The starting design is an antibody Fv set against a DUF4258 domain-containing protein from the DPANN group. Every structure and binding effect described here is predicted by computation, and none has been measured.

Target sequence: MGIIYTEYADETIIERKIGKESIKQAIITPDEIVDGKDNRKIAHKIIGDKLLRVVFEKEVKAYIVITAYYTQPRRYIK

Starting design: VH: EVQLQESGPSLVKPSQTLSLTCSVTGDSVKGRNWSWIRKFPGNKLEYMGYILIVGKKYYHPSLKSRISITRDTSKNQYYLQLNSVTTEDTATYYCARNPYEYWGQGTSVTVSS VL: DIVLTQSPATLSVTPGDSVSLSCRASQSVSNDFHWYQQKSHESPRLLIKYATTLVSGIPSRFSGSGSGTDFTLSINSVETEDFGMYFCQQIYDLPVTFGGGTKLEIK

Predicted complex (target, then binder):
């Protein structure tokens, strides 16, 4: 199972200073996965005091990362 | 609304190349993953291959020597090319956006002398 | 290749009957599994995604169950517009494969 990054995702994670290892952890061992728009998925992973959200698509033998960002945990976790 | 429409010849002679176009409206070809699927007489569906958002391609092994899937993001289209067709390539051809909620209407292609 | 075996090949029913269509995979496909309807002269229509999730706009009389190797599509109280072909699909491994189909026809 591979993880593929779009050009936008590569630019975004550099700009937002998000490590690819954290993105891999969010996809492989998420705290929660929710539905996004257009059949995309959003992986939630708490890292420190922030929530990492990773927008991705599941394809055969691949996860395709669309974008990622940190936000406040209270918005998305019960 | 996302819409897909196949276009191309309805009749192709054996040994020629089948070329089909999928025209997309309501979405960007560059931003998604796209597939070609065909249905043979007798209702057998075959997944032919895809082109991913990053440009990576997959082709069904039985077609690998003959198939090409490409895209033109400026025209918002993607394409199927199937070389050296035989009568066994007679089918209805569909384009679809992965994960398969949006399909074209299909185009019937007959390979015959 | 993962082979999907659908049964029965043909199912003849009267409108109002409830039916179940079976699809079995030659190896586990987890929940990477979809159900489609295809009527004559139409493209396939996604009914159920990821084994159990009803697609938006599909009538609630359709439901999916199962995981791994054994999958069922259920139609509660078949309506006249439901007659046609039904296909299963696995997207767990390459090549992506479809079942051979079940024809749902009026008795």
């Amino acid at each position: 199972m591979g993880i593929i990054y779009t050009e936008y995702a590569d630019e975004t994670i550099i700009e937002r200073k998000i490590g690819k290892e954290s993105i891999k952890q969010a996809i492989i061992t998420p705290d929660e996965i929710v539905d996004g728009k257009d059949n995309r998925k959003i992986a939630h992973k708490i890292i420190g005091d922030k929530l990492l959200r990773v927008v991705f698509e599941k394809e055969v033998k691949a996860y395709i990362v669309i974008t990622a960002y940190y936000t406040q945990p209270r918005r998305y976790i019960k | 609304e996302v819409q897909l429409q196949e276009s191309g010849p309805s009749l192709v002679k054996p040994s020629q190349t089948l070329s089909l176009t999928c025209s997309v409206t309501g979405d960007s070809v560059k931003g998604r993953n796209w597939s070609w699927i065909r249905k043979f007489p007798g209702n057998k569906l075959e997944y032919m291959g895809y082109i991913l958002i990053v440009g990576k391609k997959y082709y069904h092994p039985s077609l690998k020597s003959r198939i090409s899937i490409t895209r033109d993001t400026s025209k918002n289209q993607y394409y199927l090319q199937l070389n050296s067709v035989t009568t066994e390539d007679t089918a209805t051809y569909y384009c679809a956006r992965n994960p398969y909620e949006y399909w074209g209407q299909g185009t019937s292609v007959t390979v015959s002398s | 290749d993962i082979v999907l075996t659908q049964s029965p090949a043909t199912l003849s029913v009267t409108p109002g009957d409830s039916v179940s269509l079976s699809c079995r995979a030659s190896q586990s496909v987890s929940n990477d599994f979809h159900w489609y309807q295809q009527k004559s002269h139409e493209s396939p229509r996604l009914l159920i995604k990821y084994a159990t999730t009803l697609v938006s706009g599909i009538p609630s009389r359709f439901s999916g169950s199962g995981s791994g190797t054994d999958f069922t599509l259920s139609i509660n109280s078949v309506e006249t517009e439901d007659f046609g072909m039904y296909f299963c699909q696995q997207i767990y491994d390459l090549p992506v494969t479809f079942g051979g189909g079940t024809k749902l026809e009026i008795k």

Numbering is sequential along each chain. The Fv sits across several target strands and their loops. In CDR-H2, VH Leu52, Ile53 and Val54 cover target Ile4, Thr6, Glu59 and Ile64. In CDR-H1, VH Gly31, Arg32 and Asn33 meet target Arg40, Asp38 and Glu57, respectively, while CDR-H3 reaches target Asn39 and Glu59. VL Asp32 and Asp93 form salt bridges with target Lys58 and Lys61, and VL Leu94 rests against target Val60 and Lys61.

## VH 31 and 54

What happens with VH Gly31 to Asn and VH Val54 to Gln? Predicted binding is weaker, and the starting design remains the running best. Previously, the Gly31 backbone hydrogen-bonded to target Arg40 and Val54 lay against target Ile4. Polar glutamine may suit that greasy spot poorly, but the variant cannot be placed reliably.

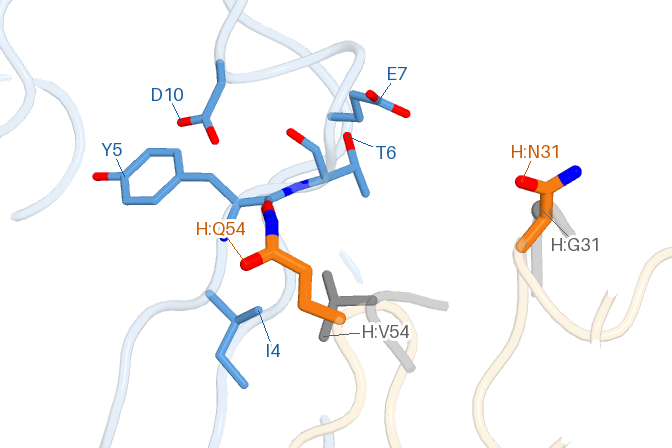
VH Val54 to Gln and Gly31 to Asn near target Ile4, Tyr5 and Thr6, with old side chains gray, new ones orange and target residues blue. These views use one predicted model apiece and draw its polar contacts as dashes; the discussion ignores those that don't recur across predictions.

## VH 33 and 99

How do VH Asn33 to Ser and VH Pro99 to Asn fare? Predicted affinity rises, making this the running best. Ser33 gives up a hydrogen bond to target Glu57 and only grazes target Glu59 and Ile64. Asn99 lies against target Asn39 as proline did, while VH Glu101 loses its hydrogen bond there. These losses do not explain the gain, though serine may relieve crowding.

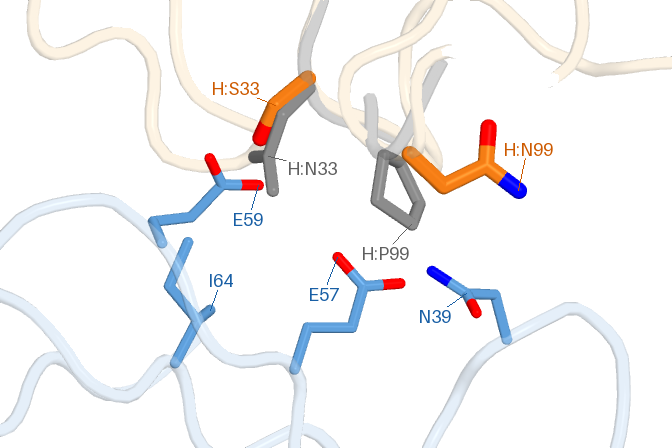
VH Asn33 to Ser and Pro99 to Asn, with target Asn39, Glu57, Glu59 and Ile64.

## VL 30 and 94

What about VL Ser30 to Gly with VL Leu94 to Asn? This is a better predicted binder, and both substitutions carry forward. Position 30 has no lasting contact either way, and Asn94 keeps leucine's contact with target Val60. VH Arg97 gains a salt bridge to target Asp38, although VH Asp27 also approaches that like charge and VL Asp93 loses its bridge to target Lys61. The Fv may be settling differently.

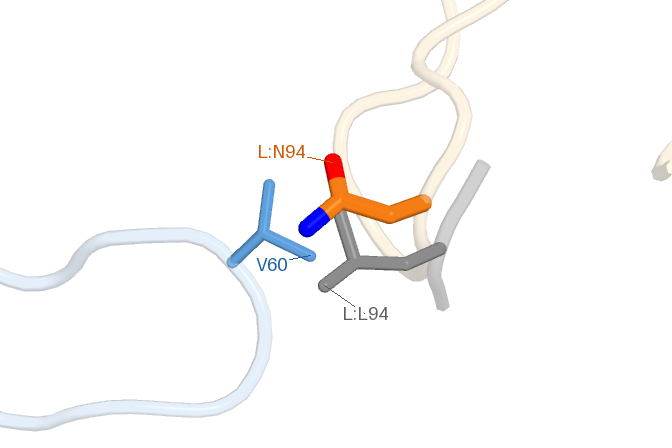
VL Leu94 to Asn beside target Val60.

## VH 33 and VL 94

What follows from VH Ser33 to Asn and VL Asn94 to Leu? Predicted affinity falls sharply, so neither reversal is kept. Asn33 hydrogen-bonds to target Glu57 and Glu59, and Leu94 still meets target Val60. However, the salt bridges from VH Arg32 to target Glu57 and VH Arg97 to target Asp38 disappear. The new hydrogen bonds may come at the expense of better charge pairing.

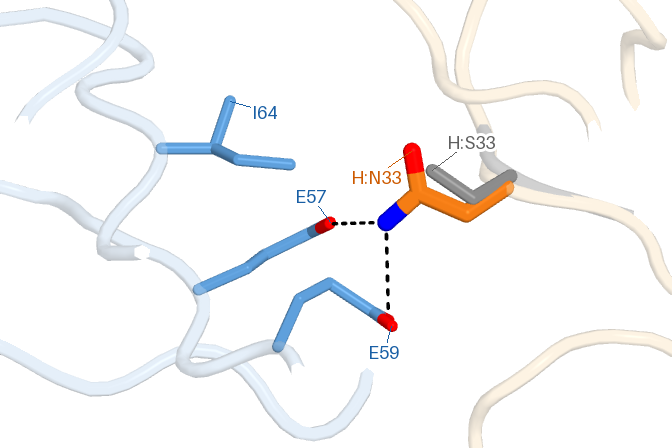
VH Ser33 to Asn, with target Glu57, Glu59 and Ile64.

## VH 31 and VL 32

What do VH Gly31 to Ser and VL Asp32 to Glu bring? Predicted binding is stronger, and this becomes the running best. The backbone hydrogen bond to target Arg40 and the salt bridge to target Lys58 both persist. Serine might steady its loop, or the longer glutamate might reach the lysine more easily, but the contacts do not say which.

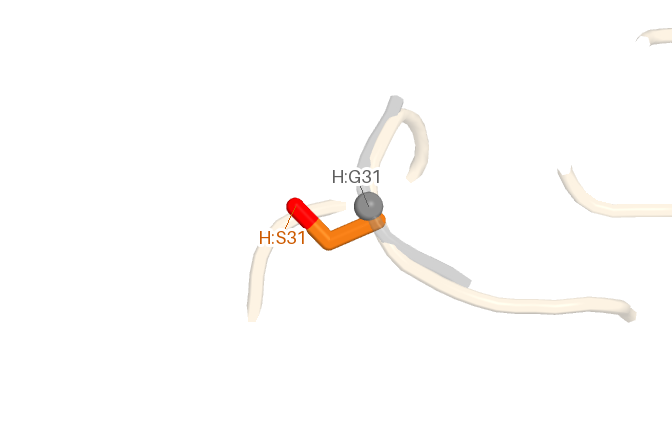
VH Gly31 to Ser, with no target residue close enough to be drawn.

## VH 50 and VL 94

How does VH Tyr50 to Val combine with VL Asn94 to Asp? The pair is computed to be highly unfavorable and is dropped. Tyr50 brushed target Val60 and Asn94 sat against it, but the variant has no dependable pose. Losing the ring or placing a charge beside valine could each be costly.

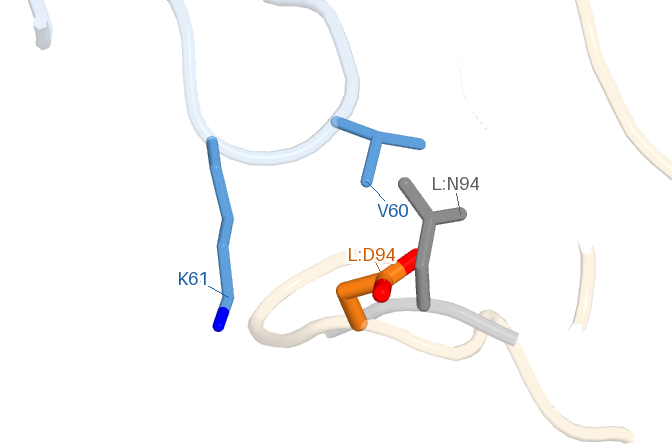
VL Asn94 to Asp near target Val60 and Lys61.

## VL 33 and 50

What comes of VL Phe33 to Leu and VL Tyr50 to Val? Predicted affinity is about the same, and the running best stands. Position 33 makes no sustained target contact with either residue. Valine loses the tyrosine's packing against target Lys41, suggesting that this contact is dispensable.

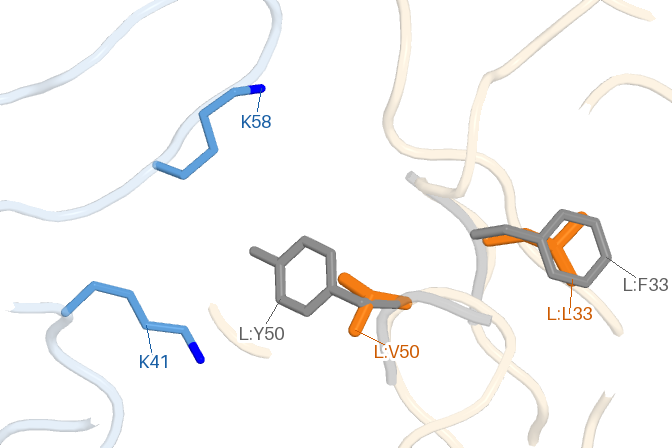
VL Tyr50 to Val and Phe33 to Leu, with target Lys41 and Lys58.

## VL 91 and 92

What about VL Ile91 to Thr and VL Tyr92 to Phe? Predicted binding is essentially unchanged, and neither is adopted. Position 91 skims target Val60 in both forms. Phenylalanine lies against target Lys61 as tyrosine did, so the hydroxyl appears unnecessary.

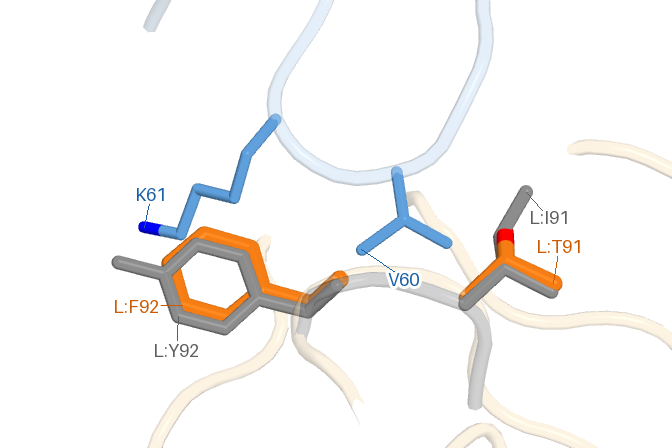
VL Tyr92 to Phe and Ile91 to Thr near target Val60 and Lys61.

## VH 52 and 53

How do VH Leu52 to Tyr and VH Ile53 to Leu perform? They make a much poorer predicted binder and are discarded. Tyr52 retains target Glu59 and Ile64, adds target Ile4 and hydrogen-bonds to the target Val60 backbone. Leu53 keeps isoleucine's contacts with target Thr6 and Ile64. The contacts do not explain the loss, though the new shapes may strain the fit.

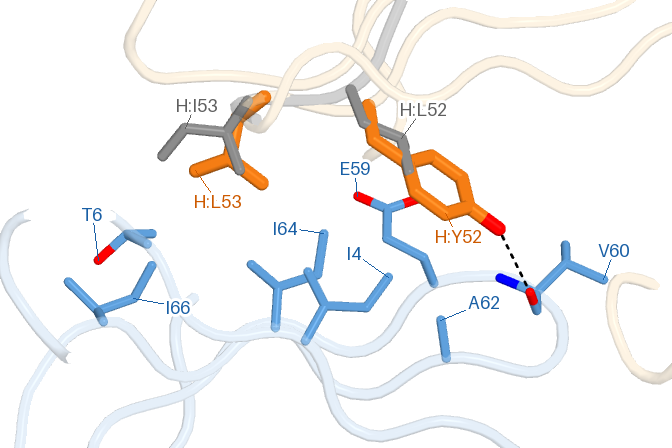
VH Leu52 to Tyr and Ile53 to Leu, with target Ile4, Thr6, Glu59, Val60 and Ile64.

## VH 102 and VL 94

What is the effect of VH Tyr102 to Phe with VL Asn94 to Thr? Predicted affinity is far lower, and the running best stays. Phe102 loses a faint contact with target Asp38, while Thr94 still touches target Val60. VH Arg97 also loses its bridge to Asp38, and VL Tyr92 leaves target Lys61, so the disturbance seems to span both chains.

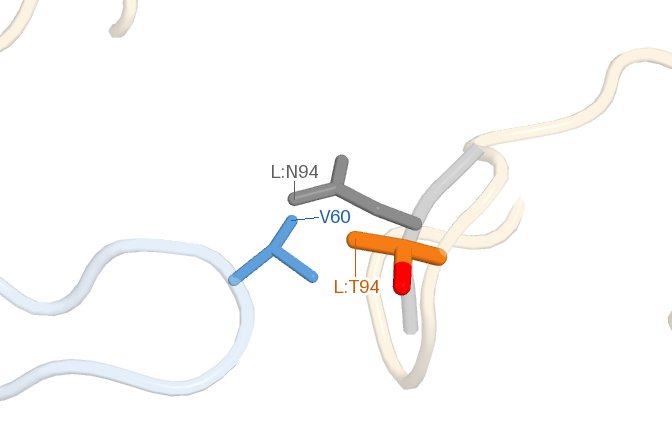
VL Asn94 to Thr beside target Val60.

## VH 31 and 97

What happens with VH Ser31 to Tyr and VH Arg97 to Tyr? Predicted binding is much weaker, and both are set aside. Tyr31 only brushes target Arg40, without the backbone hydrogen bond. Uncharged Tyr97 cannot replace the salt bridge to target Asp38, and VH Arg32 loses its hydrogen bond to that residue's backbone. Losing these polar links probably accounts for the drop.

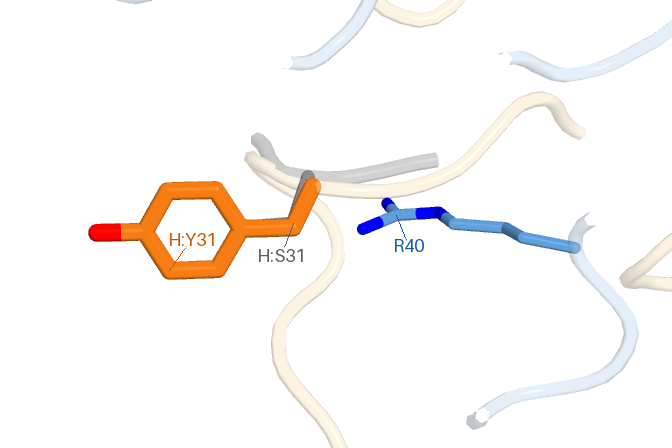
VH Ser31 to Tyr beside target Arg40.

## VH 50 and 102

How do VH Tyr50 to Leu and VH Tyr102 to Phe fare? Predicted affinity falls steeply, so neither carries forward. The tyrosines only lightly touched target Val60 and Asp38, respectively, yet no reliable pose emerges without them. One or both may support the surrounding loops.

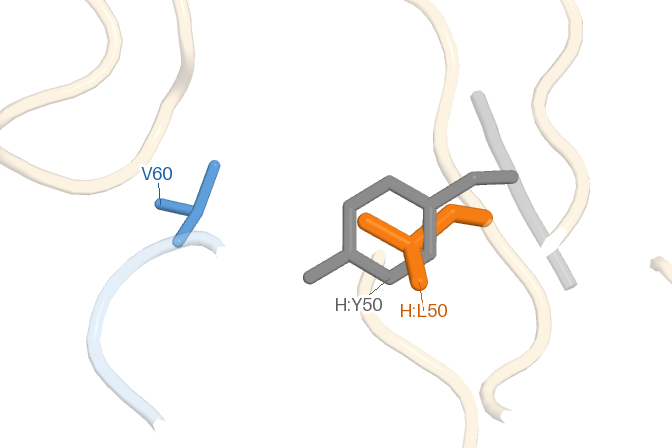
VH Tyr50 to Leu near target Val60.

## VH 50 and 53

What if VH Tyr50 to Leu comes with VH Ile53 to Val? This is computed to be very unfavorable and is not kept. Tyr50 grazed target Val60, and Ile53 covered target Thr6 and Ile64. Smaller side chains could leave gaps, but the uncertain pose leaves that unconfirmed.

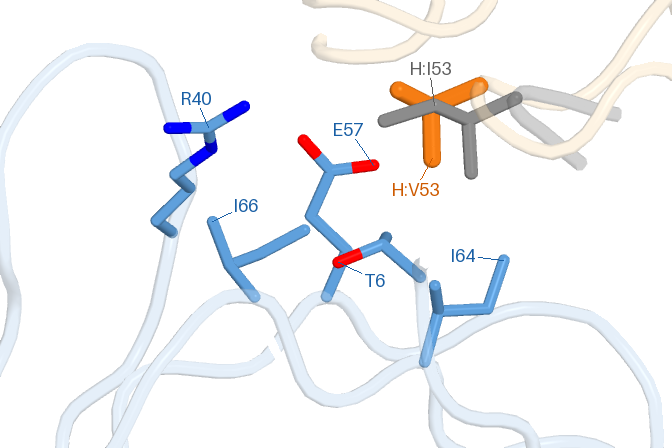
VH Ile53 to Val, with target Thr6, Arg40, Glu57, Ile64 and Ile66.

## VH 32 and VL 92

What do VH Arg32 to Lys and VL Tyr92 to His do? Predicted affinity is lower, leaving the running best in place. Lysine keeps the bridge to target Asp38 but loses the hydrogen bond to its backbone, the bridge to target Glu57 and the packing against target Arg40. Arginine's broad charged group seems better able to serve several partners. His92 only skims target Val60 and Lys61, and VL Lys49 loses its hydrogen bond to target Asn39.

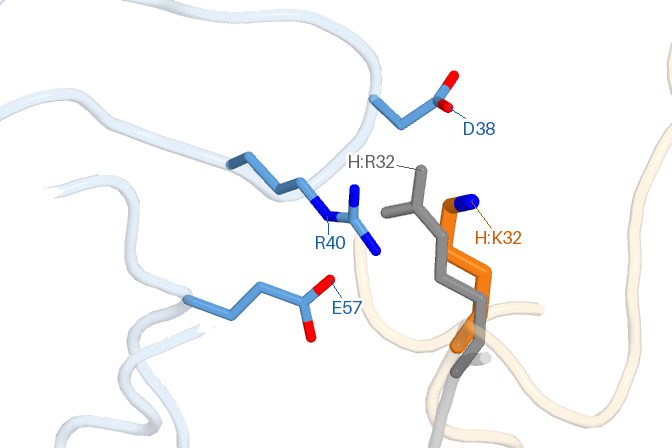
VH Arg32 to Lys, with target Asp38, Arg40 and Glu57.

## VH 99 and VL 32

What follows from VH Asn99 to Pro and VL Glu32 to Asp? The variant is a poorer predicted binder, so Asn99 and Glu32 stay. Packing against target Asn39 and the bridge to target Lys58 both survive, leaving the difference unexplained.

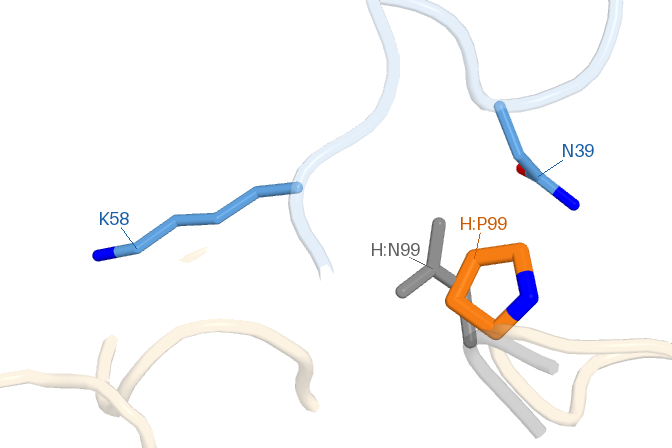
VH Asn99 to Pro, with target Asn39 and Lys58.

## VH 102 and VL 94

How does VH Tyr102 to Asn pair with VL Asn94 to Ile? Predicted binding is far weaker, and both are dropped. The original residues touched target Asp38 and Val60, respectively, but this variant cannot be positioned with confidence. Either the missing ring or the branched isoleucine might disturb a loop.

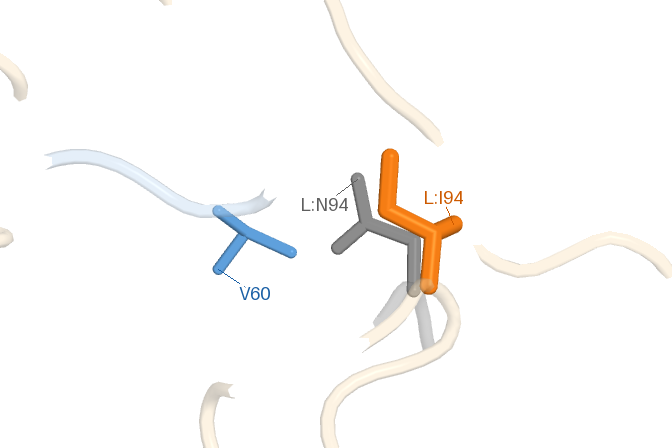
VL Asn94 to Ile near target Val60.

## VL 93 and 94

What about VL Asp93 to Trp and VL Asn94 to Val? Predicted affinity falls a long way, and the running best holds. Asp93 bridges to target Lys61 in the running best, with Asn94 against target Val60. Tryptophan cannot supply that charge pairing, a plausible cost, although the variant's pose is unresolved.

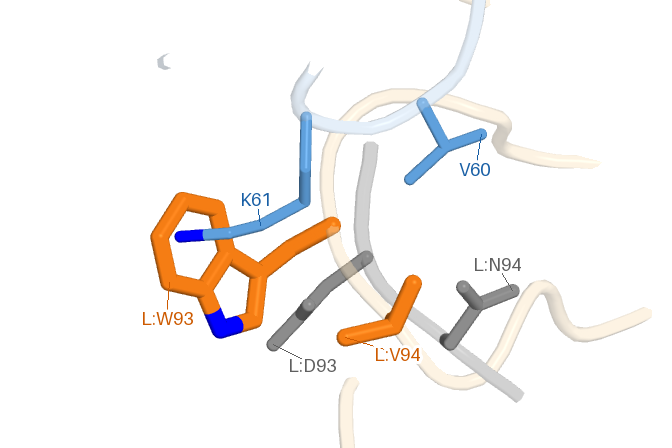
VL Asp93 to Trp and Asn94 to Val near target Val60 and Lys61.

## VH 98 and VL 92

What comes of VH Asn98 to Gly and VL Tyr92 to Asn? They give a far poorer predicted binder and are not retained. Glycine loses both the hydrogen bond and the packing with target Glu59. Asn92 merely brushes target Val60 and Lys61, where tyrosine lay against the lysine. Either loss could matter.

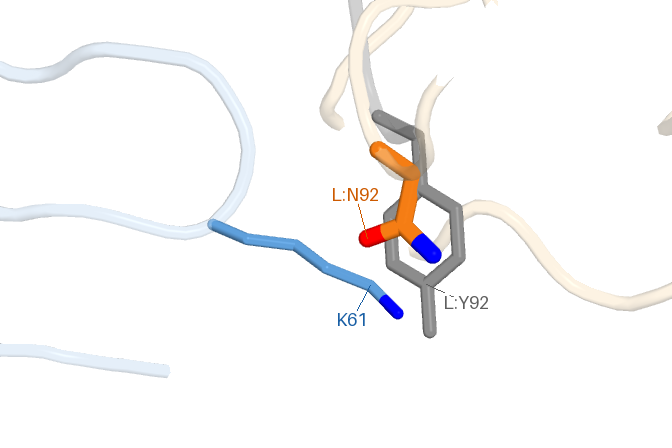
VL Tyr92 to Asn beside target Lys61.

## What the predictions favor

The overall best carries VH Ser31, Ser33 and Asn99 with VL Gly30, Glu32 and Asn94. Its predicted affinity is far higher than the starting design's, and its modelled interface is moderately confident.

Final design: VH: EVQLQESGPSLVKPSQTLSLTCSVTGDSVKSRSWSWIRKFPGNKLEYMGYILIVGKKYYHPSLKSRISITRDTSKNQYYLQLNSVTTEDTATYYCARNNYEYWGQGTSVTVSS VL: DIVLTQSPATLSVTPGDSVSLSCRASQSVGNEFHWYQQKSHESPRLLIKYATTLVSGIPSRFSGSGSGTDFTLSINSVETEDFGMYFCQQIYDNPVTFGGGTKLEIK

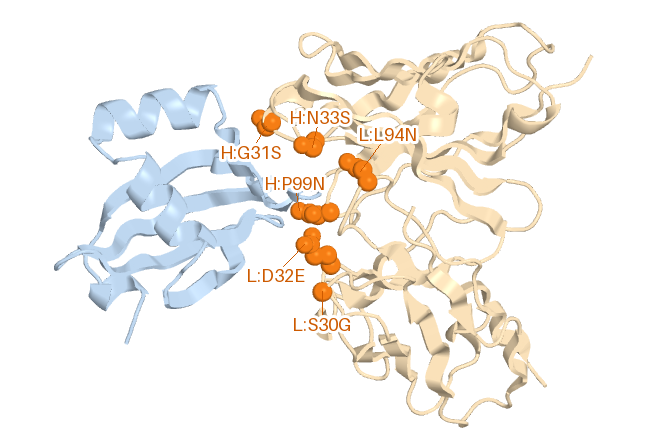
The final complex, with the target pale blue, the binder pale orange and side chains that differ from the start as orange spheres.

Because substitutions came in pairs, individual preferences are inferences. The predictions favor complementary charges: arginines at VH 32 and 97 for target Asp38, with Arg32 also reaching target Glu57, and acids at VL 32 and 93 for target Lys58 and Lys61. They favor VH Leu52, Ile53 and Val54 over the patch around target Ile4, Thr6 and Ile64. Target Glu59 pairs with VH Asn98, and target Asn39 with VH Asn99, VH Glu101 and VL Lys49.

Small serines suit VH 31 and 33, while a tyrosine or phenylalanine ring at VL 92 and asparagine at VL 94 suit target Lys61 and Val60. VL 33, 50 and 91 appear more tolerant. Predicted affinity falls in every variant that replaces VH Tyr50, VH Tyr102 or VL Asn94, despite their modest contacts. The predictions argue against those replacements, against removing the paired charges, and against reshaping CDR-H2 simply to add contacts.